Client: The target is chorismate mutase from Euryarchaeota, possibly just one domain of it. Its sequence is: MSLDEMRSKIEEIDRRIMELIAERTDIAILIAEIKEREGLPITDKDQEKKVMQRVSKNADLFGVDKEGVERIFQMLIELNKSKQRRKF

The starting design is a 90-residue minibinder: MLSDRVRILIAYAREELRQASDPGTREFLRAIIEELRDLLAEVEALERRIGGRPPSPAQARELRRLTGRLRGAMRRVIARMREAAREARQ

Backbone model:
């Protein structure tokens, strides 16, 4: 595989990552709407803790850098919370 | 895939329809589901033409247009469901 082909592969992977982020955001918005109707708080620290526990376990399972991936998922959680707080 | 995002909203709207009793809300949800099914068909056709390769500039413009339609539909669904919830509390 040439350098150009490897770079193309990275670009494809980046598009797939972006698609998953968009999907995650859509779901987060719909969850927030349900929570609002049910009178539940948008922020749920227990659920965030469960997400991070899953991330740590999956980092081991997939053999990726745990500390780095945990930072990435913290940022994803904050991104989704900012979209959930936005009024429609 | 954009099609996955459309399917998520369809599934959400179908569940709301199963729970809704207000005839106006039910009519709205049926209409939005039909609109989203049409959107899904367009999105899937475009995704087949792209085929996993990077989209052309024209295809990228079309993806942005279809994404806009999805976002607009989502906003209308959320707004309608919030209105329905407020009316139910009165």

Where does it sit?

Consultant: Mainly along a target helix, where acidic E23, D26 and E33 mingle with hydrophobic I27, I29, L30 and I34. Target R15 and R37 flank that stretch, and F88 contributes from a loop. The binder faces it with helices 1 and 3. All structures and binding effects here are computed estimates, untested by experiment.

Client: The first round is P54R+R82T. Binder P54, in a loop, rests against target R15, and R82 in helix 3 forms a salt bridge with target E36. What happens?

Consultant: Predicted binding is improved, so this becomes the parent, the design that further changes build on. R54 keeps the contact with target R15 and adds a salt bridge to E11, while T82 only grazes target E33 and E36. The new charge pair may explain the gain, but neither change is isolated.

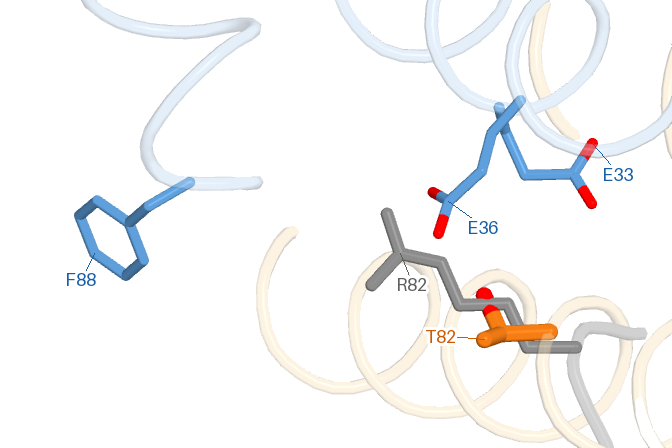
R82T near target E33, E36 and F88, with the old side chain gray, the new one orange and target residues blue. Only one of the repeated predictions is pictured each time, with dashes for its possible hydrogen bonds; the text counts only contacts that most of the models share.

Client: What about R5K+R89F? R5 in helix 1 lies against target A22 and E23 and pairs with D26. R89 in helix 3 just brushes target E36.

Consultant: The calculation strongly disfavors the pair, and the parent stays. No reliable bound arrangement emerges. R5 has more contacts to lose, making its replacement the likelier cause.

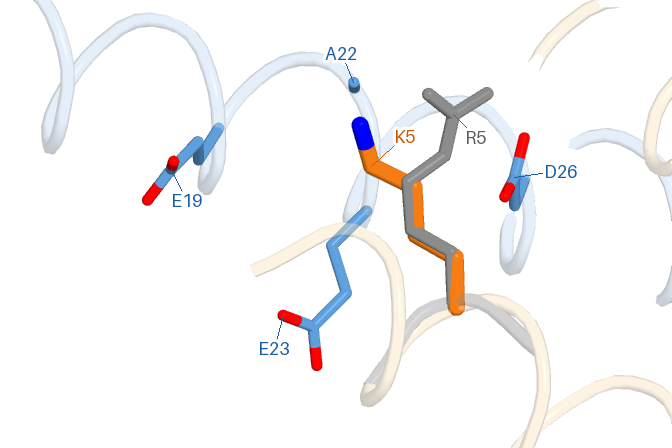
R5K overlaid on the parent's pose, near target E19, A22, E23 and D26.

Client: And R5K alone, which keeps a positive charge where arginine meets target D26?

Consultant: Predicted binding is greatly reduced, again without a dependable pose, so charge alone is insufficient. Arginine reaches farther than lysine, and its flat guanidinium group can make two hydrogen bonds to a carboxylate. That geometry probably matters here.

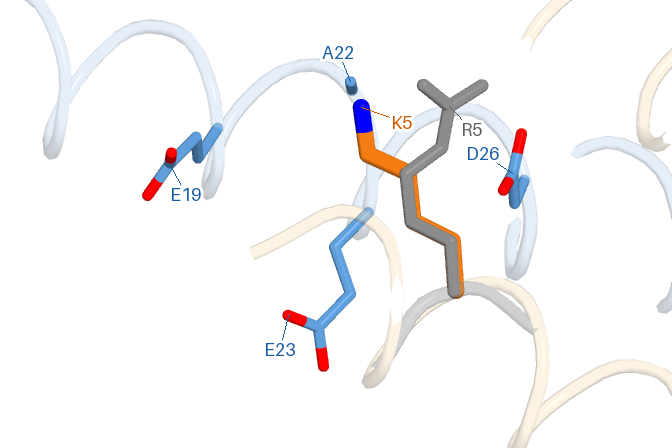
R5K alone on the parent's pose, beside target E19, A22, E23 and D26.

Client: Next is R54K+L70F. R54 contacts target E11 and R15, while L70 in helix 3 scarcely reaches target D26.

Consultant: Predicted binding is essentially unchanged, and neither change is kept. K54 still touches target R15 but loses the E11 salt bridge, and F70 settles against target D26. Binder R86 gains a salt bridge to target E36, and binder R89 a hydrogen bond to that residue's backbone, without net benefit.

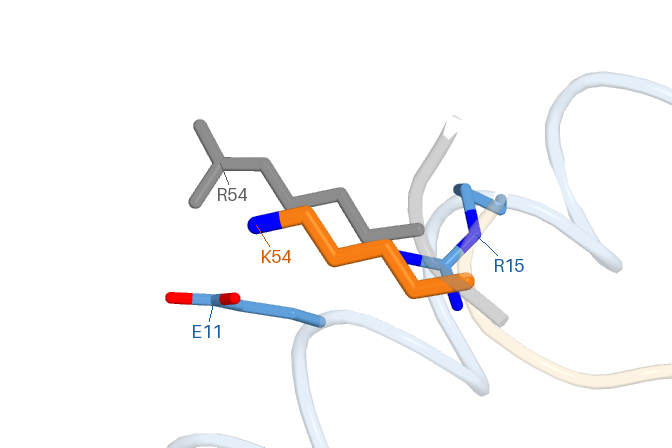
R54K with target E11 and R15.

Client: How does R5N+E16Y fare? R5 pairs with target D26. E16, also in helix 1, pairs with target R37 but lies near the like-charged E33.

Consultant: It is heavily disfavored by the calculation and dropped. The binder cannot be placed with confidence. Both changes remove a salt-bridging charge, so either could contribute.

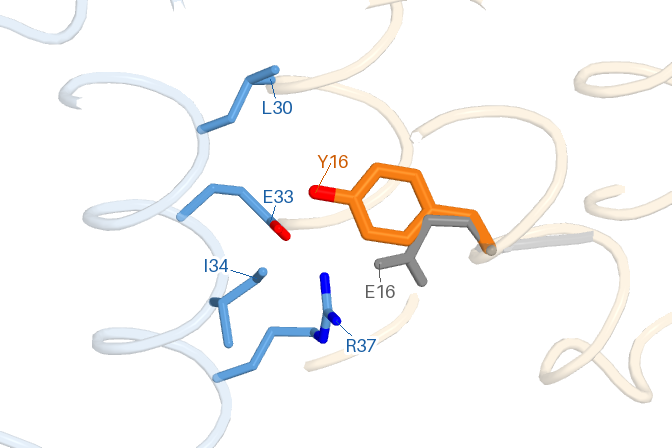
E16Y overlaid on the parent's pose, among target L30, E33, I34 and R37.

Client: What does R54K do by itself, replacing the arginine that touches target E11 and R15?

Consultant: It leaves predicted binding about the same, so R54 stays. Lysine keeps the contact with target R15 and loses the E11 bridge, while target F88 meets binder I78 in place of R71. That bridge seems to count for little, which weakens it as an explanation for the first round.

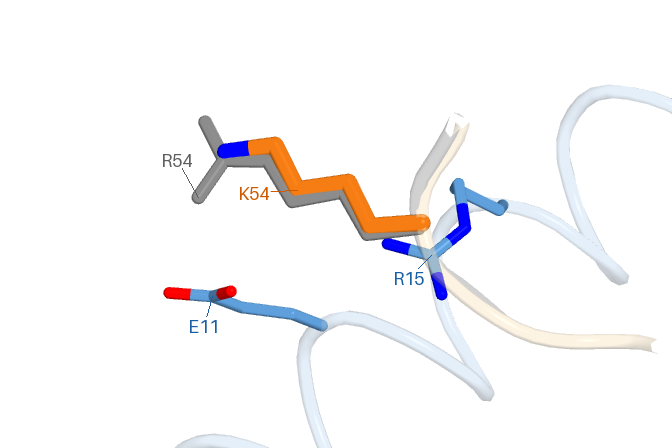
R54K alone, beside target E11 and R15.

Client: Consider R5Y+R71M. R5 meets target A22, E23 and D26. R71 in helix 3 leans on target F88, close to the positive K83.

Consultant: Predicted binding is sharply reduced, no trustworthy pose is found, and the parent stands. Tyrosine cannot form the salt bridge to target D26, a plausible cause, though the share of R71M is unknown.

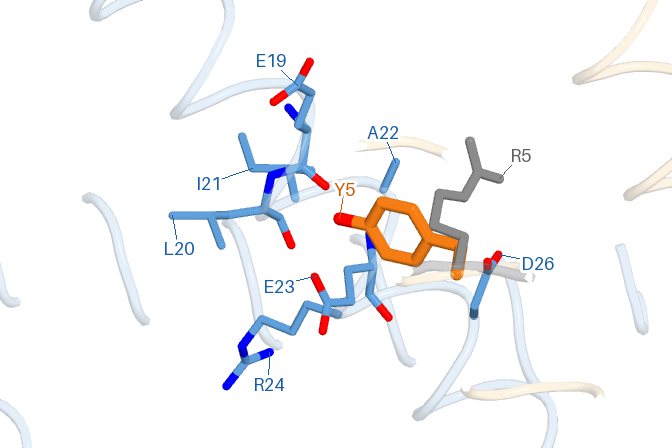
R5Y on the parent's pose, with nearby target residues including A22, E23 and D26.

Client: And R5L+Y12L? Besides the arginine facing target D26, this replaces Y12 in helix 1, which covers target L30 and I34 and hydrogen-bonds to E33 and R37.

Consultant: The calculation strongly disfavors it, so it is set aside. There is no reliable complex to inspect. Leucine side chains can pack but cannot make those polar contacts, which may be the problem at either position.

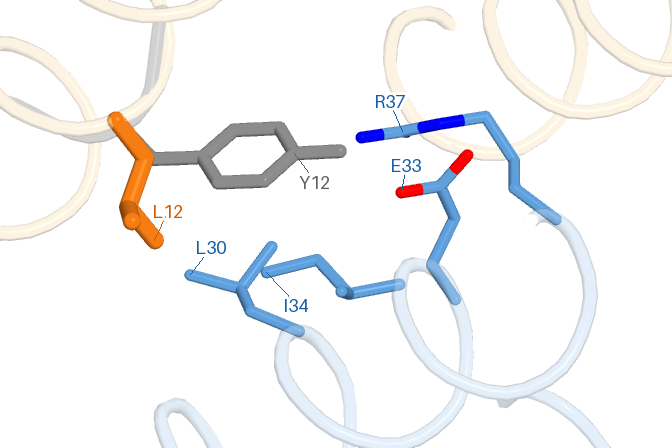
Y12L overlaid on the parent's pose, near target L30, E33, I34 and R37.

Client: What of E34S+M74F? Binder E34 in helix 2 has no persistent target contact, and M74 in helix 3 sits against target D26 and I29.

Consultant: Predicted binding is about unchanged, and the parent is retained. S34 makes no lasting contact either, while F74 additionally reaches target L30. Binder R89 gains a hydrogen bond to the backbone of target E36, but binder R71 and A85 lose their contacts with target F88 and R37. The ring appears to fit, with gains and losses perhaps cancelling.

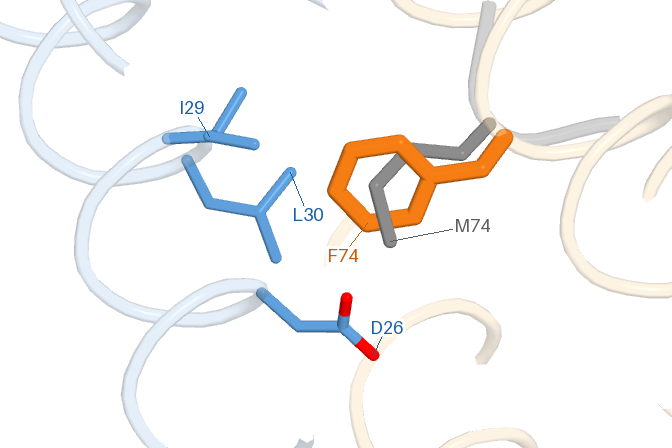
M74F with target D26, I29 and L30.

Client: Then I8W+E16D. I8 in helix 1 contacts target E23 and I27, and E16 pairs with target R37 near E33.

Consultant: Predicted binding is greatly reduced, with no convincing pose, and both changes are discarded. Tryptophan may be too bulky between the helices, or the shorter aspartate may reach target R37 poorly. This round cannot separate the two.

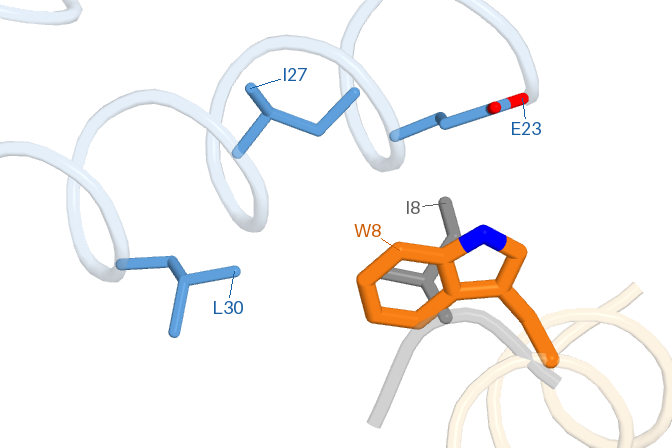
I8W with target E23, I27 and L30.

Client: How about D4N+Q19R, both in helix 1? D4 lies near the similarly negative target E23, and Q19 has no regular partner on the target.

Consultant: The calculation favors this pair, and it becomes the parent. N4 rests against target E23 and hydrogen-bonds to it, while R19 sits near the like-charged target R37. Replacing a repelling acid with a similarly sized amide is the more natural explanation, although neither change appears alone.

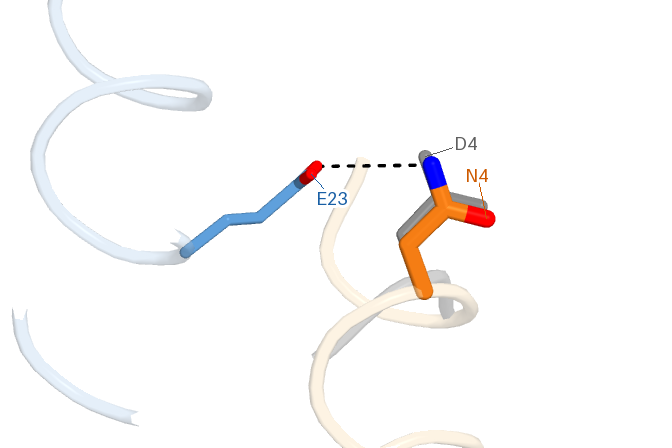
D4N beside target E23.

Client: Next comes L9I+M81H. L9 in helix 1 touches target L30, and M81 in helix 3 touches target E33.

Consultant: Predicted binding is reduced, so neither is adopted. I9 still meets target L30, and H81 keeps the contact with target E33 and adds a hydrogen bond, but binder A85 loses touch with target R37. The new bond may not repay the cost of taking polar groups out of water, or branched isoleucine may suit the helix less well. The contacts don't settle it.

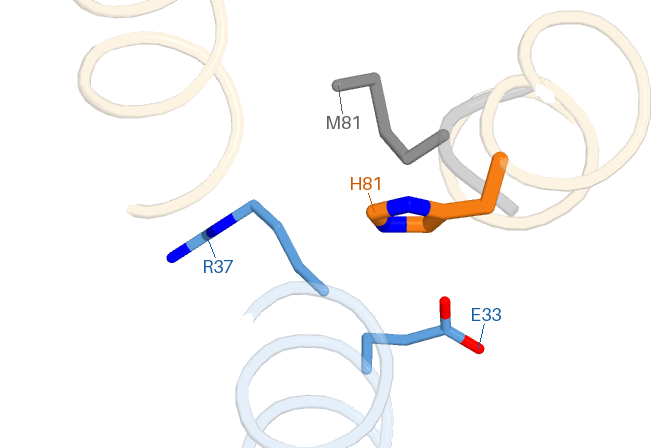
M81H with target E33 and R37.

Client: What about T82R, which restores the starting residue? In this parent, T82 hydrogen-bonds to target E33.

Consultant: Predicted binding is improved, and the change is carried forward. R82 now forms a salt bridge with target E33, whereas it originally paired with E36. That charge pair probably outweighs binder A85 leaving target R37 and binder R71 approaching the positive target R86. It also suggests that P54R drove the first gain, though the parent differed then.

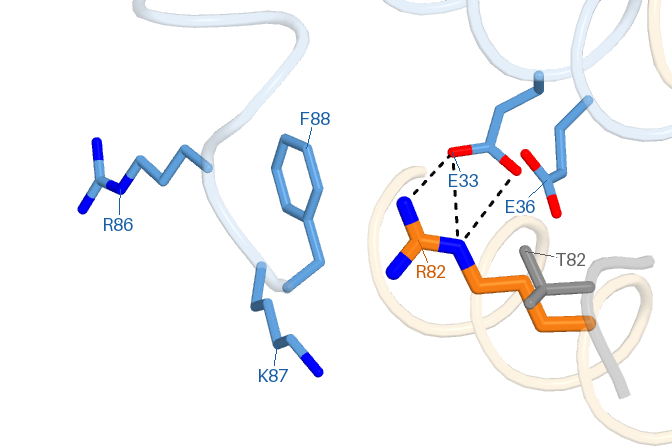
T82R among target E33, E36, R86, K87 and F88.

Client: And I8V+R75E? I8 now rests on target I27, and R75 in helix 3 on target F88.

Consultant: The calculation shows no real preference, so the parent stays. V8 and E75 keep those contacts, and binder R71 is no longer near target R86. A slightly smaller aliphatic residue seems acceptable at position 8.

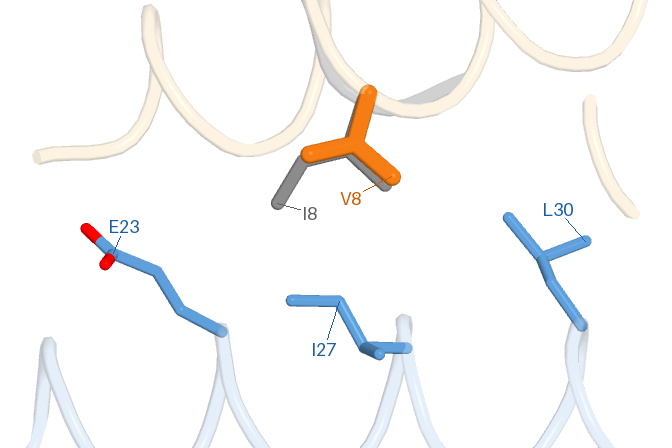
I8V with target E23, I27 and L30.

Client: What happens with only R75E, reversing the charge beside target F88?

Consultant: Predicted binding is again roughly unchanged, and R75 is retained. E75 still lies against target F88, and binder R71 again moves away from target R86. The contact probably uses the side chain's carbon stretch, which both residues offer.

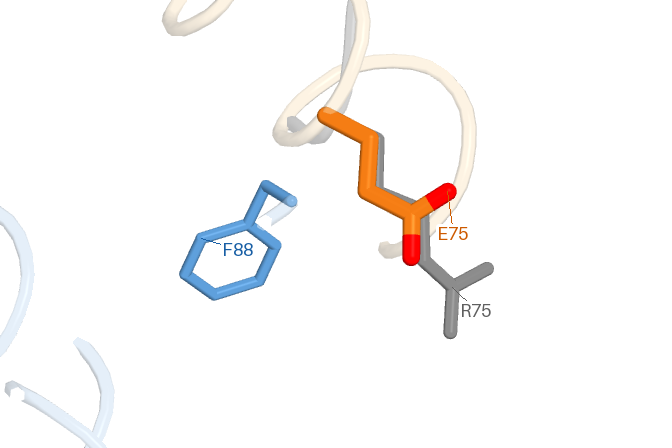
R75E beside target F88.

Client: Take R5I+R54Y. R5 still pairs with target D26, while R54 now lies against target R15 despite their shared charge.

Consultant: This is strongly disfavored by the calculation and not kept. Without a credible pose, the tyrosine cannot be judged. Isoleucine lacks both arginine's reach and its charge, so position 5 is the main suspect.

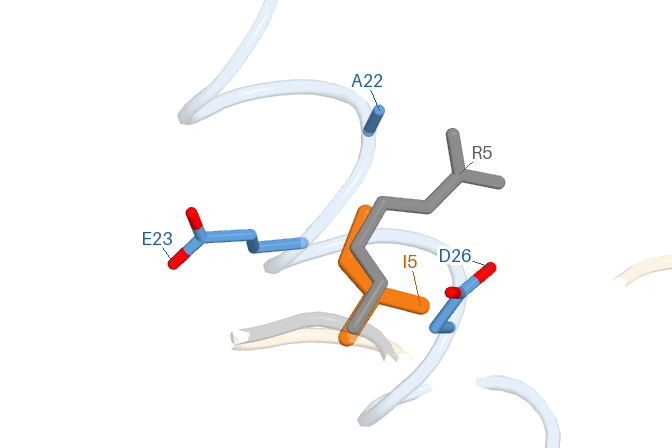
R5I on the parent's pose, near target A22, E23 and D26.

Client: What about R5F+R82M? These arginines form salt bridges with target D26 and E33, respectively.

Consultant: Predicted binding is steeply reduced, leaving the parent in place. The variant has no well-defined position on the target. Hydrophobic replacements would deprive both acids of these partners, which likely contributes.

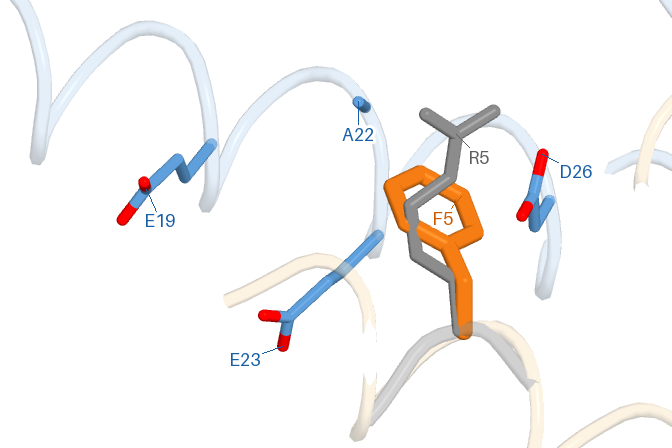
R5F overlaid on the parent's pose, with target E19, A22, E23 and D26.

Client: And R5N alone, putting an amide where arginine meets target A22, E23 and D26?

Consultant: The calculation heavily disfavors it and gives no reliable pose, so R5 stays. Asparagine can donate hydrogen bonds, but it is short and neutral. Together with R5K, this suggests that the site needs arginine's particular combination of length, shape and charge.

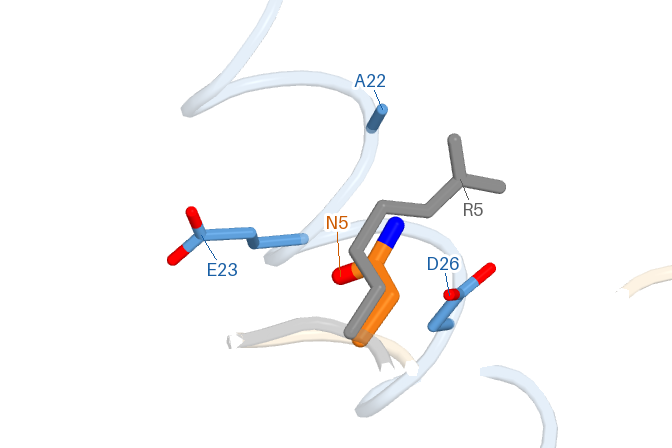
R5N on the parent's pose, beside target A22, E23 and D26.

Client: How does R5H+Y12E do? R5 pairs with target D26, and Y12 covers target L30 and I34.

Consultant: Predicted binding is greatly reduced, the placement is uncertain, and the pair is dropped. Histidine is shorter than arginine and mostly neutral, while glutamate would put charge against a hydrophobic patch. Either could hurt.

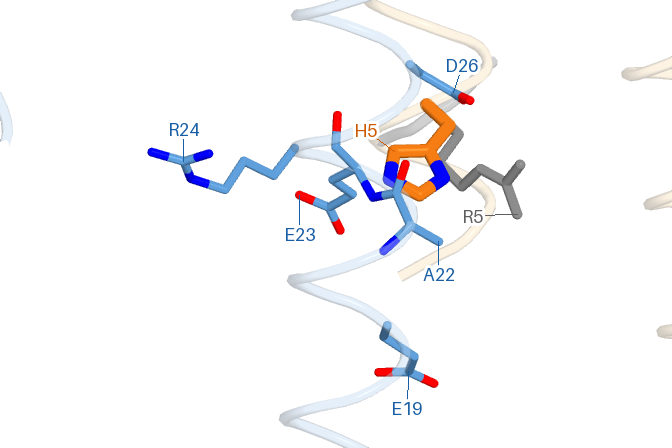
R5H overlaid on the parent's pose, near target E19, A22, E23, R24 and D26.

Client: Which design comes out best overall?

Consultant: The one carrying D4N+Q19R+P54R, with position 82 back to arginine. Its predicted binding is greatly improved over the start, and its interface is modeled with confidence. Its sequence is: MLSNRVRILIAYAREELRRASDPGTREFLRAIIEELRDLLAEVEALERRIGGRRPSPAQARELRRLTGRLRGAMRRVIARMREAAREARQ

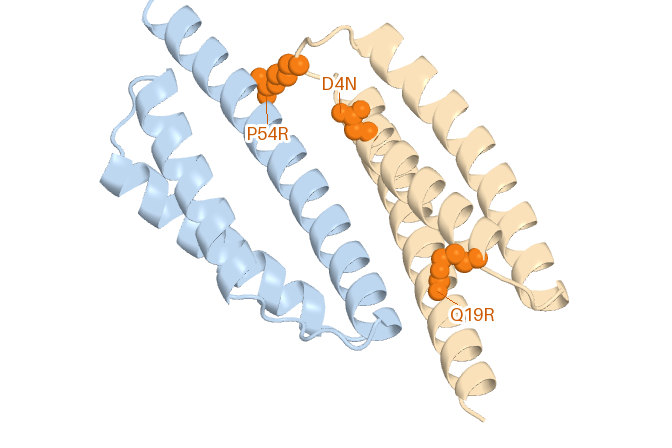
The whole final complex, with the target pale blue, the binder pale orange and side chains that differ from the start as orange spheres.

Client: So what does this target want from a binder?

Consultant: Above all, the predictions favor arginine at binder position 5, lying across target A22 and E23 and pairing with D26. Every variant lacking it is strongly disfavored, although only lysine and asparagine are examined alone. They also favor arginine over threonine at 82, opposite target E33. Neutral N4 beside target E23, R19 and R54 all belong to favored pairs, so their individual worth is less certain, and lysine does about as well at 54.

Binder I8, L9, Y12 and M74 cover the hydrophobic strip of target I27, I29, L30 and I34. Binder E16 pairs with target R37, and binder R75 and I78 meet target F88. The calculation accepts either charge at 75 and, within paired changes, valine at 8 and phenylalanine at 74.

The predictions argue against replacing R5 and, more tentatively, against an acid at 4. They also disfavor I8W+E16D and L9I+M81H as pairs. Extra contacts alone don't ensure better predicted binding: the favored pattern is well-placed arginines facing target D26 and E33, with hydrophobic side chains covering the strip alongside.